# Side-chain changes in a minibinder against a Bacteroidota thioesterase

Target, a thioesterase from Bacteroidota (possibly a single domain of it): MHENHFMNHLGFVVGKIEPGFIEGELRIEQHHKQQIGFLHGGVVATLADLAAGFASFTLVKKNQTVVTAEMKVSYLNPGLGPVAFCKGFVLKAGQKLIFAEAEIFTENNGILTLIAKGSATYAVIDTPV

Starting design, a helical minibinder of 89 residues: MSREELYKLLKKIMKFFLKQAKFYSSIDELMAEAMFNYIKSLFSKEDVSEKEVKIALDILYKYLIQFSDEKEAEELMKKLMKVWKKYKQ

The predicted pose of the binder on its target:
């Protein structure tokens, strides 16, 4: 329970959910930053997985879920804040595999900077009962 | 019903449900919480359609039944829809 302070205090907020698509944001605080003040790469990867994974989940059937089979994150620019914004969207949904992407931005005064791009494959599995 | 009363009710409903859900991980719990907050934001919008609300609630339902009783999740969805319809009026 207490082991995952990072996850419990992440502060992720969903702003939009549609079948195959999610938008969310996170207000960047000190505990999200790496030592020199940029948004931590682990936080960026977590946002990518949350966004792409949940976008994929919106398309599964009742009593199904998704698990990450693989994910690649390309870090493009430093995340400077004060807000991280993410999009997750499905490219292709098969019965067993869903291919999705995530785009991670930082936003400052209405200006978005793309800081990372995620590409992921999710396996569709039956939910344990 | 005032907007503040609606938010208080939604927050109470969210907390009661999350307390009894058996999440596999803290990430699963985080997503459930995020989805409840998204529902709250939809209920605050002037222009949200019933179709948009139903889509969000159907997705919330599919997610919650992974960690809780299907009957309880169905009752929650019906209650949330009734609350939204009353607030919209």
């Amino acid at each position: 329970m207490h082991e995952n302070h990072f996850m419990n205090h992440l502060g992720f907020v969903v702003g939009k959910i549609e079948p195959g698509f999610i938008e969310g944001e996170l207000r960047i605080e000190q505990h999200h930053k790496q030592q020199i003040g940029f948004l931590h790469g682990g936080v960026v990867a977590t946002l990518a997985d949350l966004a792409a994974g949940f976008a994929s989940f919106t398309l599964v059937k009742k009593n199904q879920t998704v698990v990450t089979a693989e994910m690649k994150v390309s870090y493009l620019n430093p995340g400077l804040g004060p807000v991280a914004f993410c999009k997750g969207f499905v490219l292709k949904a098969g019965q067993k595999l869903i291919f999705a992407e995530a785009e991670i931005f930082t936003e400052n005064n209405g200006i978005l900077t793309l800081i990372a791009k995620g590409s992921a494959t999710y396996a569709v599995i039956d939910t344990p009962v | 019903m005032s907007r503040e009363e609606l938010y208080k009710l939604l927050k109470k409903i969210m907390k009661f449900f999350l307390k009894q859900a058996k999440f596999y991980s803290s990430i699963d719990e985080l997503m459930a919480e995020a989805m409840f907050n998204y529902i709250k934001s939809l209920f605050s919008k002037e222009d949200v359609s019933e179709k948009e609300v139903k889509i969000a609630l159907d997705i919330l339902y599919k997610y919650l039944i992974q960690f809780s009783d299907e009957k309880e999740a169905e009752e929650l969805m019906k209650k949330l829809m009734k609350v939204w319809k009353k607030y919209k009026q």

The site is a largely hydrophobic surface with polar edges. From the binder's second helix, L30 rests on target L10, M31 on target L50 and F54, and M35 on target F54, while Y38 lies along the target strand from V14 to I17. From the third helix, I55 meets target P19, I59 meets target I17, F54 and T58, and K62, Y63 and Q66 gather around target F57. The target has its own K62, in a loop, which touches binder I65 and forms a salt bridge with binder E70.

All structures and binding outcomes here are computed rather than measured. Each trial makes one change to the running best, which is initially the starting design.

## Trial 1: E to N at position 33

Relative to the running best, E to N at position 33 is predicted to make the design a far better binder of the target. In the second helix, E33 has no stable partner on the target, whereas N33 rests against target M7. Elsewhere, binder K62 gains contact with target K62, and binder Y24 leaves target P128. A short, neutral amide is plausibly easier to place beside a methionine than a carboxylate, which is costly to remove from water. N33 is carried forward.

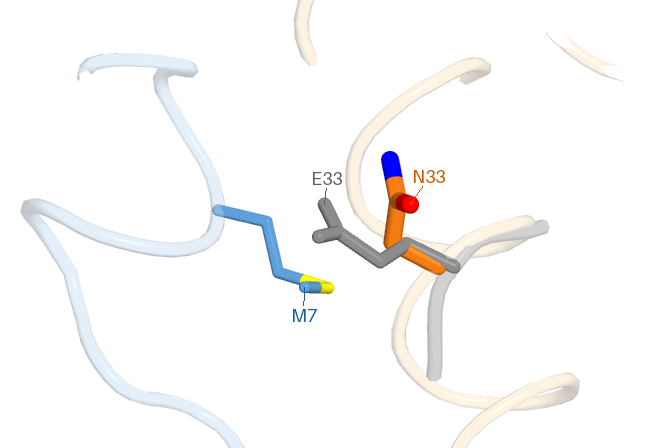
E to N at position 33 beside target M7, with the old side chain in gray, the new one in orange and target residues in blue. These views use one predicted model apiece and draw its polar contacts as dashes; a bond that most other predictions lack is treated as absent in the text.

## Trial 2: I to T at position 65

I to T at position 65, compared with the running best, is predicted to reduce affinity for the target. I65, in the third helix, lies against target K62, but T65 holds no lasting contact. Lysine has a long hydrocarbon stem beneath its charge, and the smaller, more polar threonine probably cannot cover it as isoleucine does. New contacts from binder I27 to target M7 and binder M31 to target F12 do not compensate, so I65 stays.

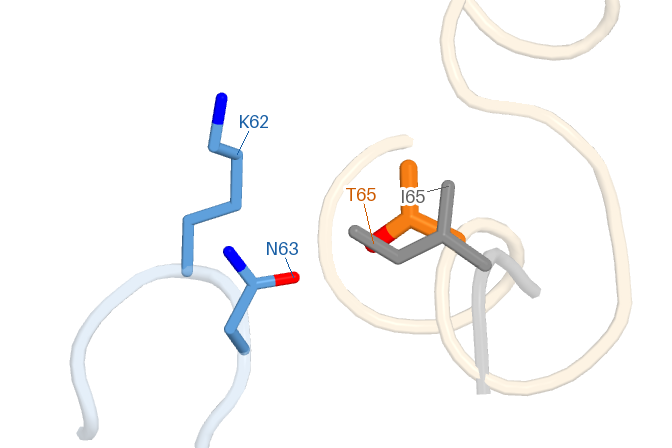
I to T at position 65, with target K62 and N63.

## Trial 3: Q to A at position 66

For Q to A at position 66, the prediction is worse binding. From the third helix, Q66 touches target F57 and T127 and hydrogen bonds to target T65. Alanine reaches only F57. Binder Y24 and I27 find new partners, while binder I59 loses target I17 and binder K62 loses target K62. Glutamine's length and polar tip appear useful at this boundary between aromatic and polar surface, and Q66 is retained.

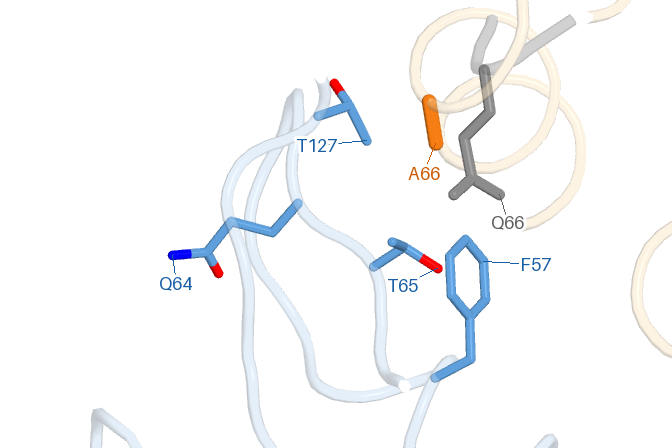
Q to A at position 66, with target F57, Q64, T65 and T127.

## Trial 4: E to Q at position 29

With E to Q at position 29, the binder is expected to hold the target about as well as before. Neither side chain at this second-helix position engages the target consistently, although binder I27 picks up target M7 and binder M31 picks up target F12. Glutamine keeps the shape of glutamate without its charge, which suggests that the charge is dispensable. The running best keeps E29.

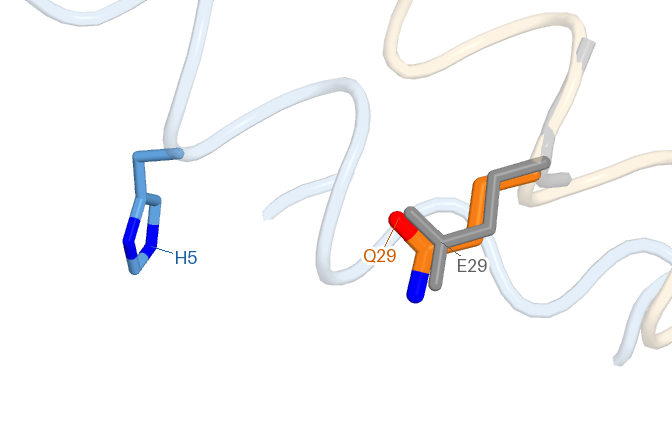
E to Q at position 29, near target H5.

## Trial 5: E to D at position 29

The predicted affinity conferred by E to D at position 29 trails that of the running best by a wide margin. Like glutamate, aspartate has no regular target partner. The losses lie farther away: binder I59 and Y63 both leave target F54, and binder K62 leaves target K62, against which binder E70 now rests. Aspartate is shorter and less favorable in a helix than glutamate or glutamine, so it may disturb the second helix and shift the whole binder. The change is discarded.

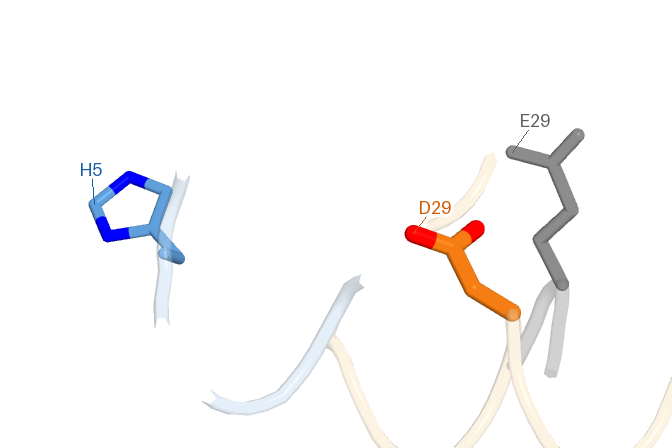
E to D at position 29, near target H5.

## Trial 6: L to K at position 30

In the variant with L to K at position 30, modelled recognition of the target is far poorer. L30 extends from the second helix among target M7, L10 and L50. Lysine gives these up for target N8, hydrogen bonding to its backbone. Despite some gains nearby, binder M31, Y63 and Q66 lose target L50, F54 and F57, respectively. The likely cause is that a charged tip avoids the hydrophobic patch that leucine fills. L30 stays.

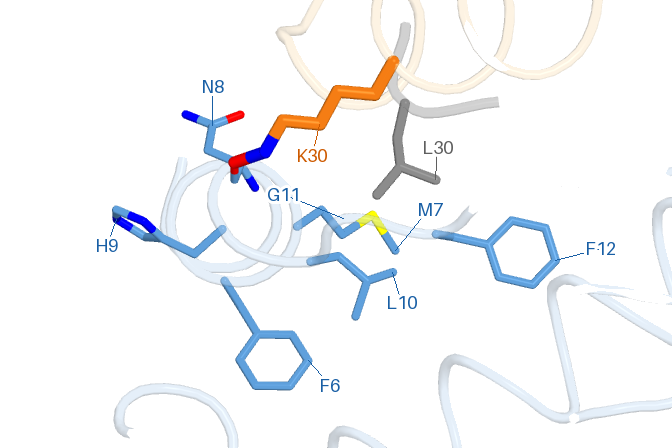
L to K at position 30, with the target stretch from F6 to F12.

## Trial 7: M to R at position 35

Relative to the running best, M to R at position 35 makes the design a far poorer binder in the prediction. M35, in the second helix, sits against target I17 and F54. The arginine variant cannot be placed reliably on the target, so its contacts are unknown. A reasonable inference is that this nonpolar center cannot accommodate a large, charged group. M35 is kept.

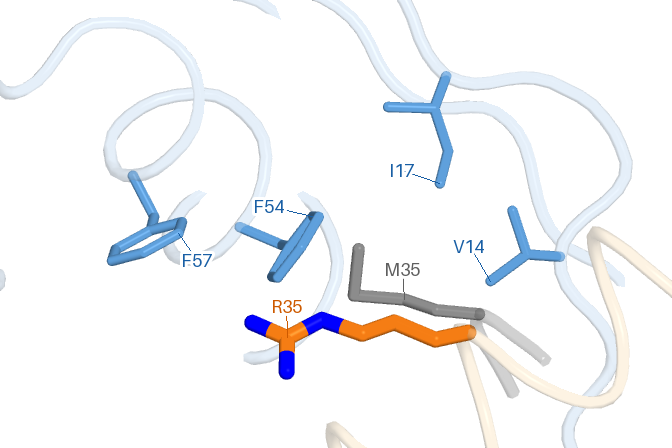
M to R at position 35, with the variant laid onto the earlier design's pose beside target V14, I17, F54 and F57.

## Trial 8: I to M at position 27

I to M at position 27, compared with the running best, is predicted to roughly preserve affinity. I27, early in the second helix, touches target F6, while the longer, unbranched methionine reaches target M7 and L50 instead. This looks like an even exchange of hydrophobic partners, and the running best is unchanged.

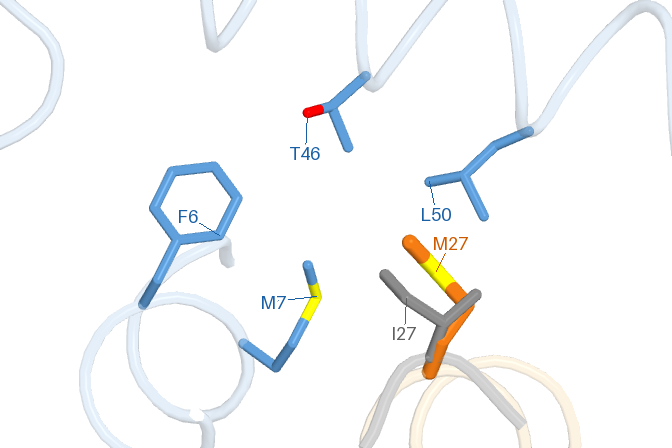
I to M at position 27, with target F6, M7, T46 and L50.

## Trial 9: Y to V at position 63

For Y to V at position 63, the computed verdict is far worse binding. Y63, in the third helix, spans target F54 and F57, but valine meets only F57. Binder M31 shifts from target L50 to F57, and binder I55 loses target P19. A small, branched side chain probably cannot replace the broad ring against these phenylalanines, and the neighbors appear to rearrange around the gap. Y63 remains.

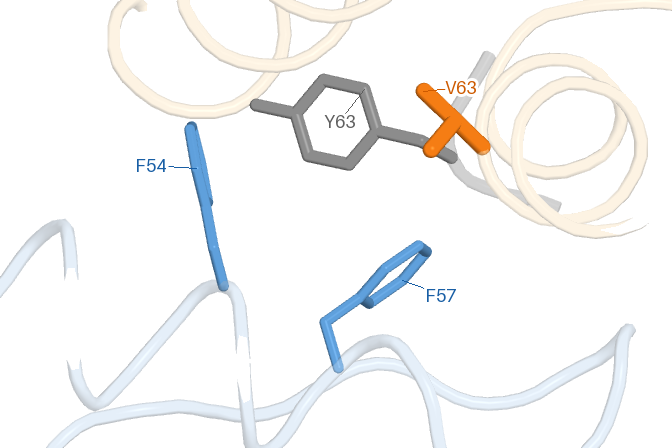
Y to V at position 63, with target F54 and F57.

## Trial 10: E to S at position 29

With E to S at position 29, the binder is expected to bind the target much less avidly. Where glutamate has no settled contact, serine just grazes target M7, and binder Y38 gains a hydrogen bond to the backbone of target I17. These contacts do not explain the result. Serine, like aspartate, is short and a weaker helix former than glutamate or glutamine, so an effect on the helix would fit all the variants at this position. E29 is retained.

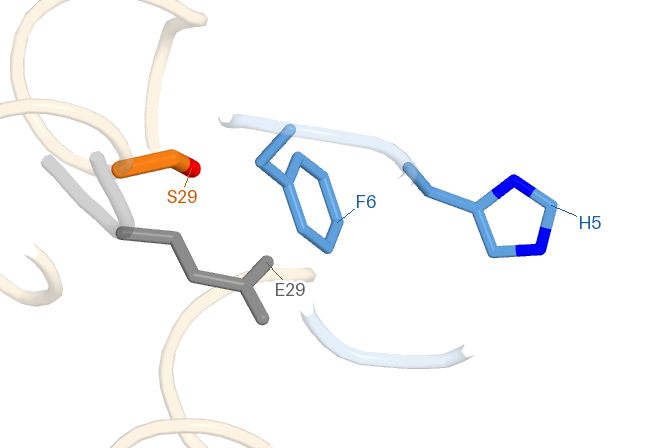
E to S at position 29, near target H5 and F6.

## Trial 11: I to R at position 27

The predicted affinity conferred by I to R at position 27 exceeds that of the running best. Arginine trades isoleucine's contact with target F6 for target M7 and L50, and forms a salt bridge with target D49. Binder M31 also gains target F12.

Methionine reaches the same M7 and L50 without benefit, and the F12 contact also appears in variants that do not improve. The salt bridge is therefore the likeliest source of the gain: arginine's stem can cross nonpolar surface while its tip finds an opposite charge. R27 is carried forward alongside N33.

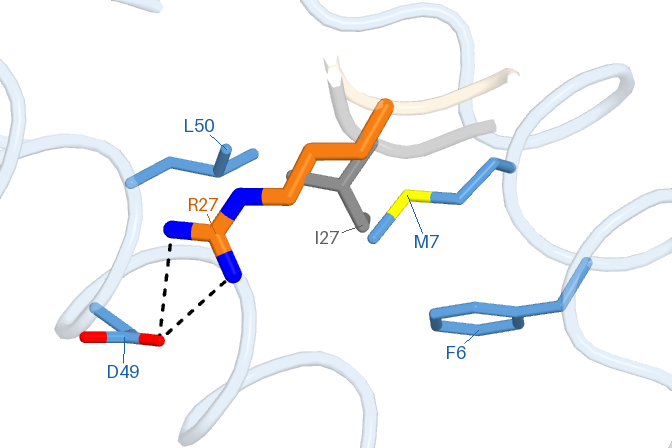
I to R at position 27, with target F6, M7, D49 and L50.

## Trial 12: I to T at position 65, with R27 present

When I to T at position 65 is made in the new running best, modelled recognition of the target is far poorer. I65 still rests on target K62 before the change, but afterward no dependable bound arrangement emerges. The direction agrees with trial 2 and supports a role for hydrophobic contact with that lysine, although there are no contacts to explain the larger penalty. I65 stays.

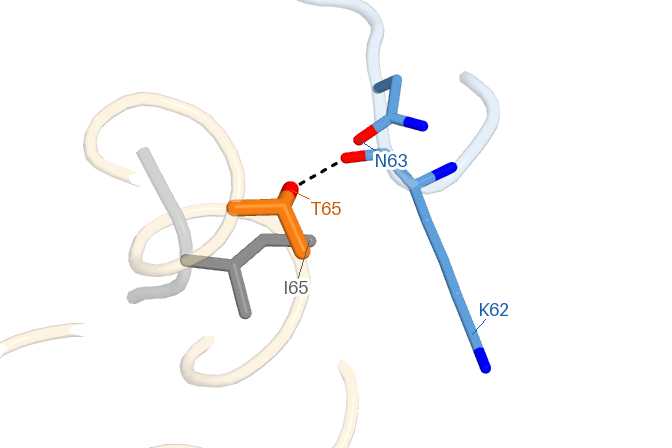
I to T at position 65 in the design carrying R27, with target K62 and N63.

## Trial 13: K to Y at position 40

Relative to the running best, K to Y at position 40 is predicted to give a poorer binder. Neither residue at this second-helix position maintains contact with the target, and the only loss is the packing of binder K62 against target V60. The cause is unclear, though replacing a charged side chain with an aromatic ring could act indirectly through the binder's own structure. K40 is kept.

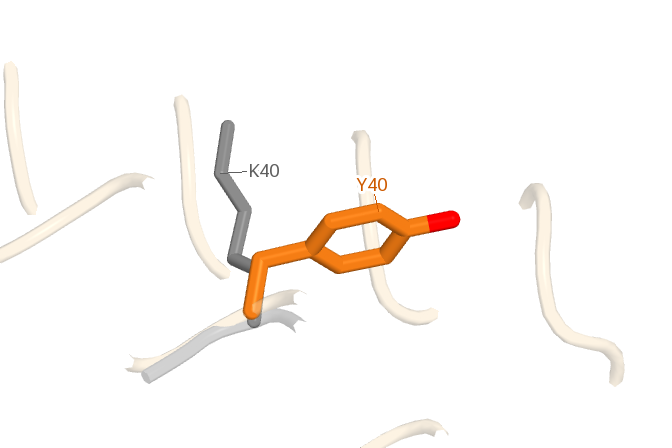
K to Y at position 40, with no target residue close enough to be drawn.

## Trial 14: Y to W at position 61

Y to W at position 61, compared with the running best, is predicted to leave affinity about the same. Both rings, projecting from the third helix, lie against target K62. Either aromatic face seems adequate for the lysine, and the larger tryptophan finds no additional partner. The running best keeps Y61.

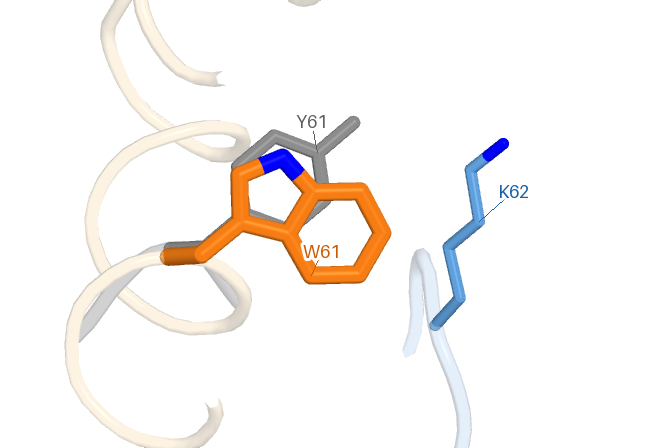
Y to W at position 61, with target K62.

## Trial 15: S to D at position 26

For S to D at position 26, the prediction is no appreciable difference in binding. S26, near the start of the second helix, touches target N4 and M7 and hydrogen bonds to N4. Aspartate keeps both neighbors without that bond, which suggests that the bond matters little, perhaps because water competes for it at the rim of the site. S26 remains.

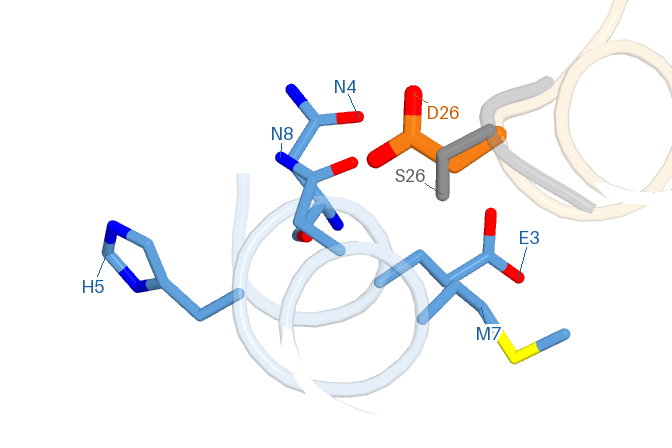
S to D at position 26, with target E3, N4, H5, M7 and N8.

## Trial 16: S to Y at position 26

With S to Y at position 26, the binder is expected to bind the target less avidly. Tyrosine keeps target M7 but leaves N4 for N8, hydrogen bonding to its backbone, and binder L30 loses target M7. Since the compact aspartate is tolerated, bulk is the probable difficulty: the ring may disturb neighboring packing by more than its new bond repays. The change is discarded.

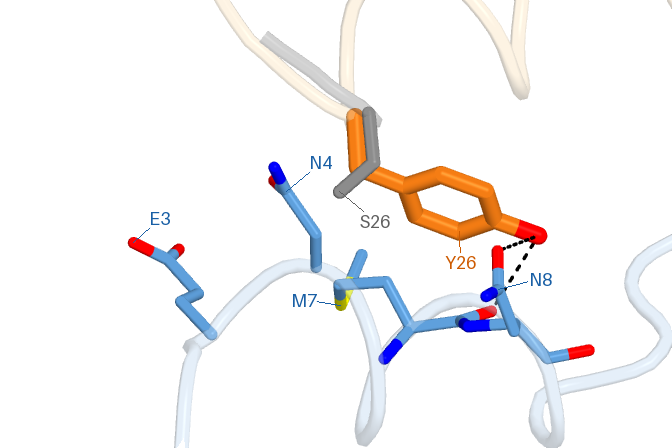
S to Y at position 26, with target E3, N4, M7 and N8.

## The final design: I to R at position 27 and E to N at position 33

The overall best design carries R27 and N33. Its interface is modelled with confidence, and it is predicted to bind far better than the starting design.

Final sequence: MSREELYKLLKKIMKFFLKQAKFYSSRDELMANAMFNYIKSLFSKEDVSEKEVKIALDILYKYLIQFSDEKEAEELMKKLMKVWKKYKQ

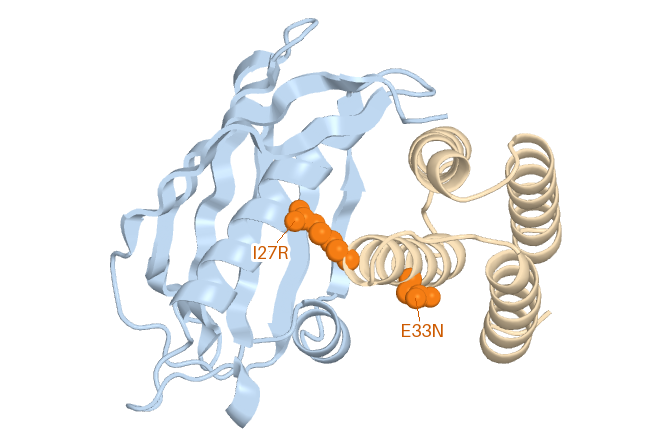
The final complex, with the target in pale blue, the binder in pale orange and the changed side chains R27 and N33 as orange spheres.

## What this target wants from a binder

The predictions favor a hydrophobic center presented by two helices. Binder L30 covers target M7, L10 and F12, binder M35 covers target I17 and F54, and the aromatic binder Y63 spans target F54 and F57. Binder M31, A34, Y38, I55 and I59 extend this surface, while binder K62 hydrogen bonds to the target backbone and binder E70 pairs with target K62, although no trial tests these supporting positions.

Around the center, the predictions favor a neutral asparagine over glutamate at binder position 33, an arginine at 27 that reaches target D49, a hydrophobic side chain at 65 against target K62, and a glutamine at 66 that reaches target T65. Binder position 61 accepts tyrosine or tryptophan, and position 26 accepts the compact serine or aspartate.

They disfavor positive charge at binder positions 30 and 35, smaller side chains at 63, 65 and 66, and tyrosine at 26 or 40. Position 29 fares best with the helix-friendly glutamate or glutamine and poorly with aspartate or serine, so even a residue without a lasting target contact can strongly affect predicted binding.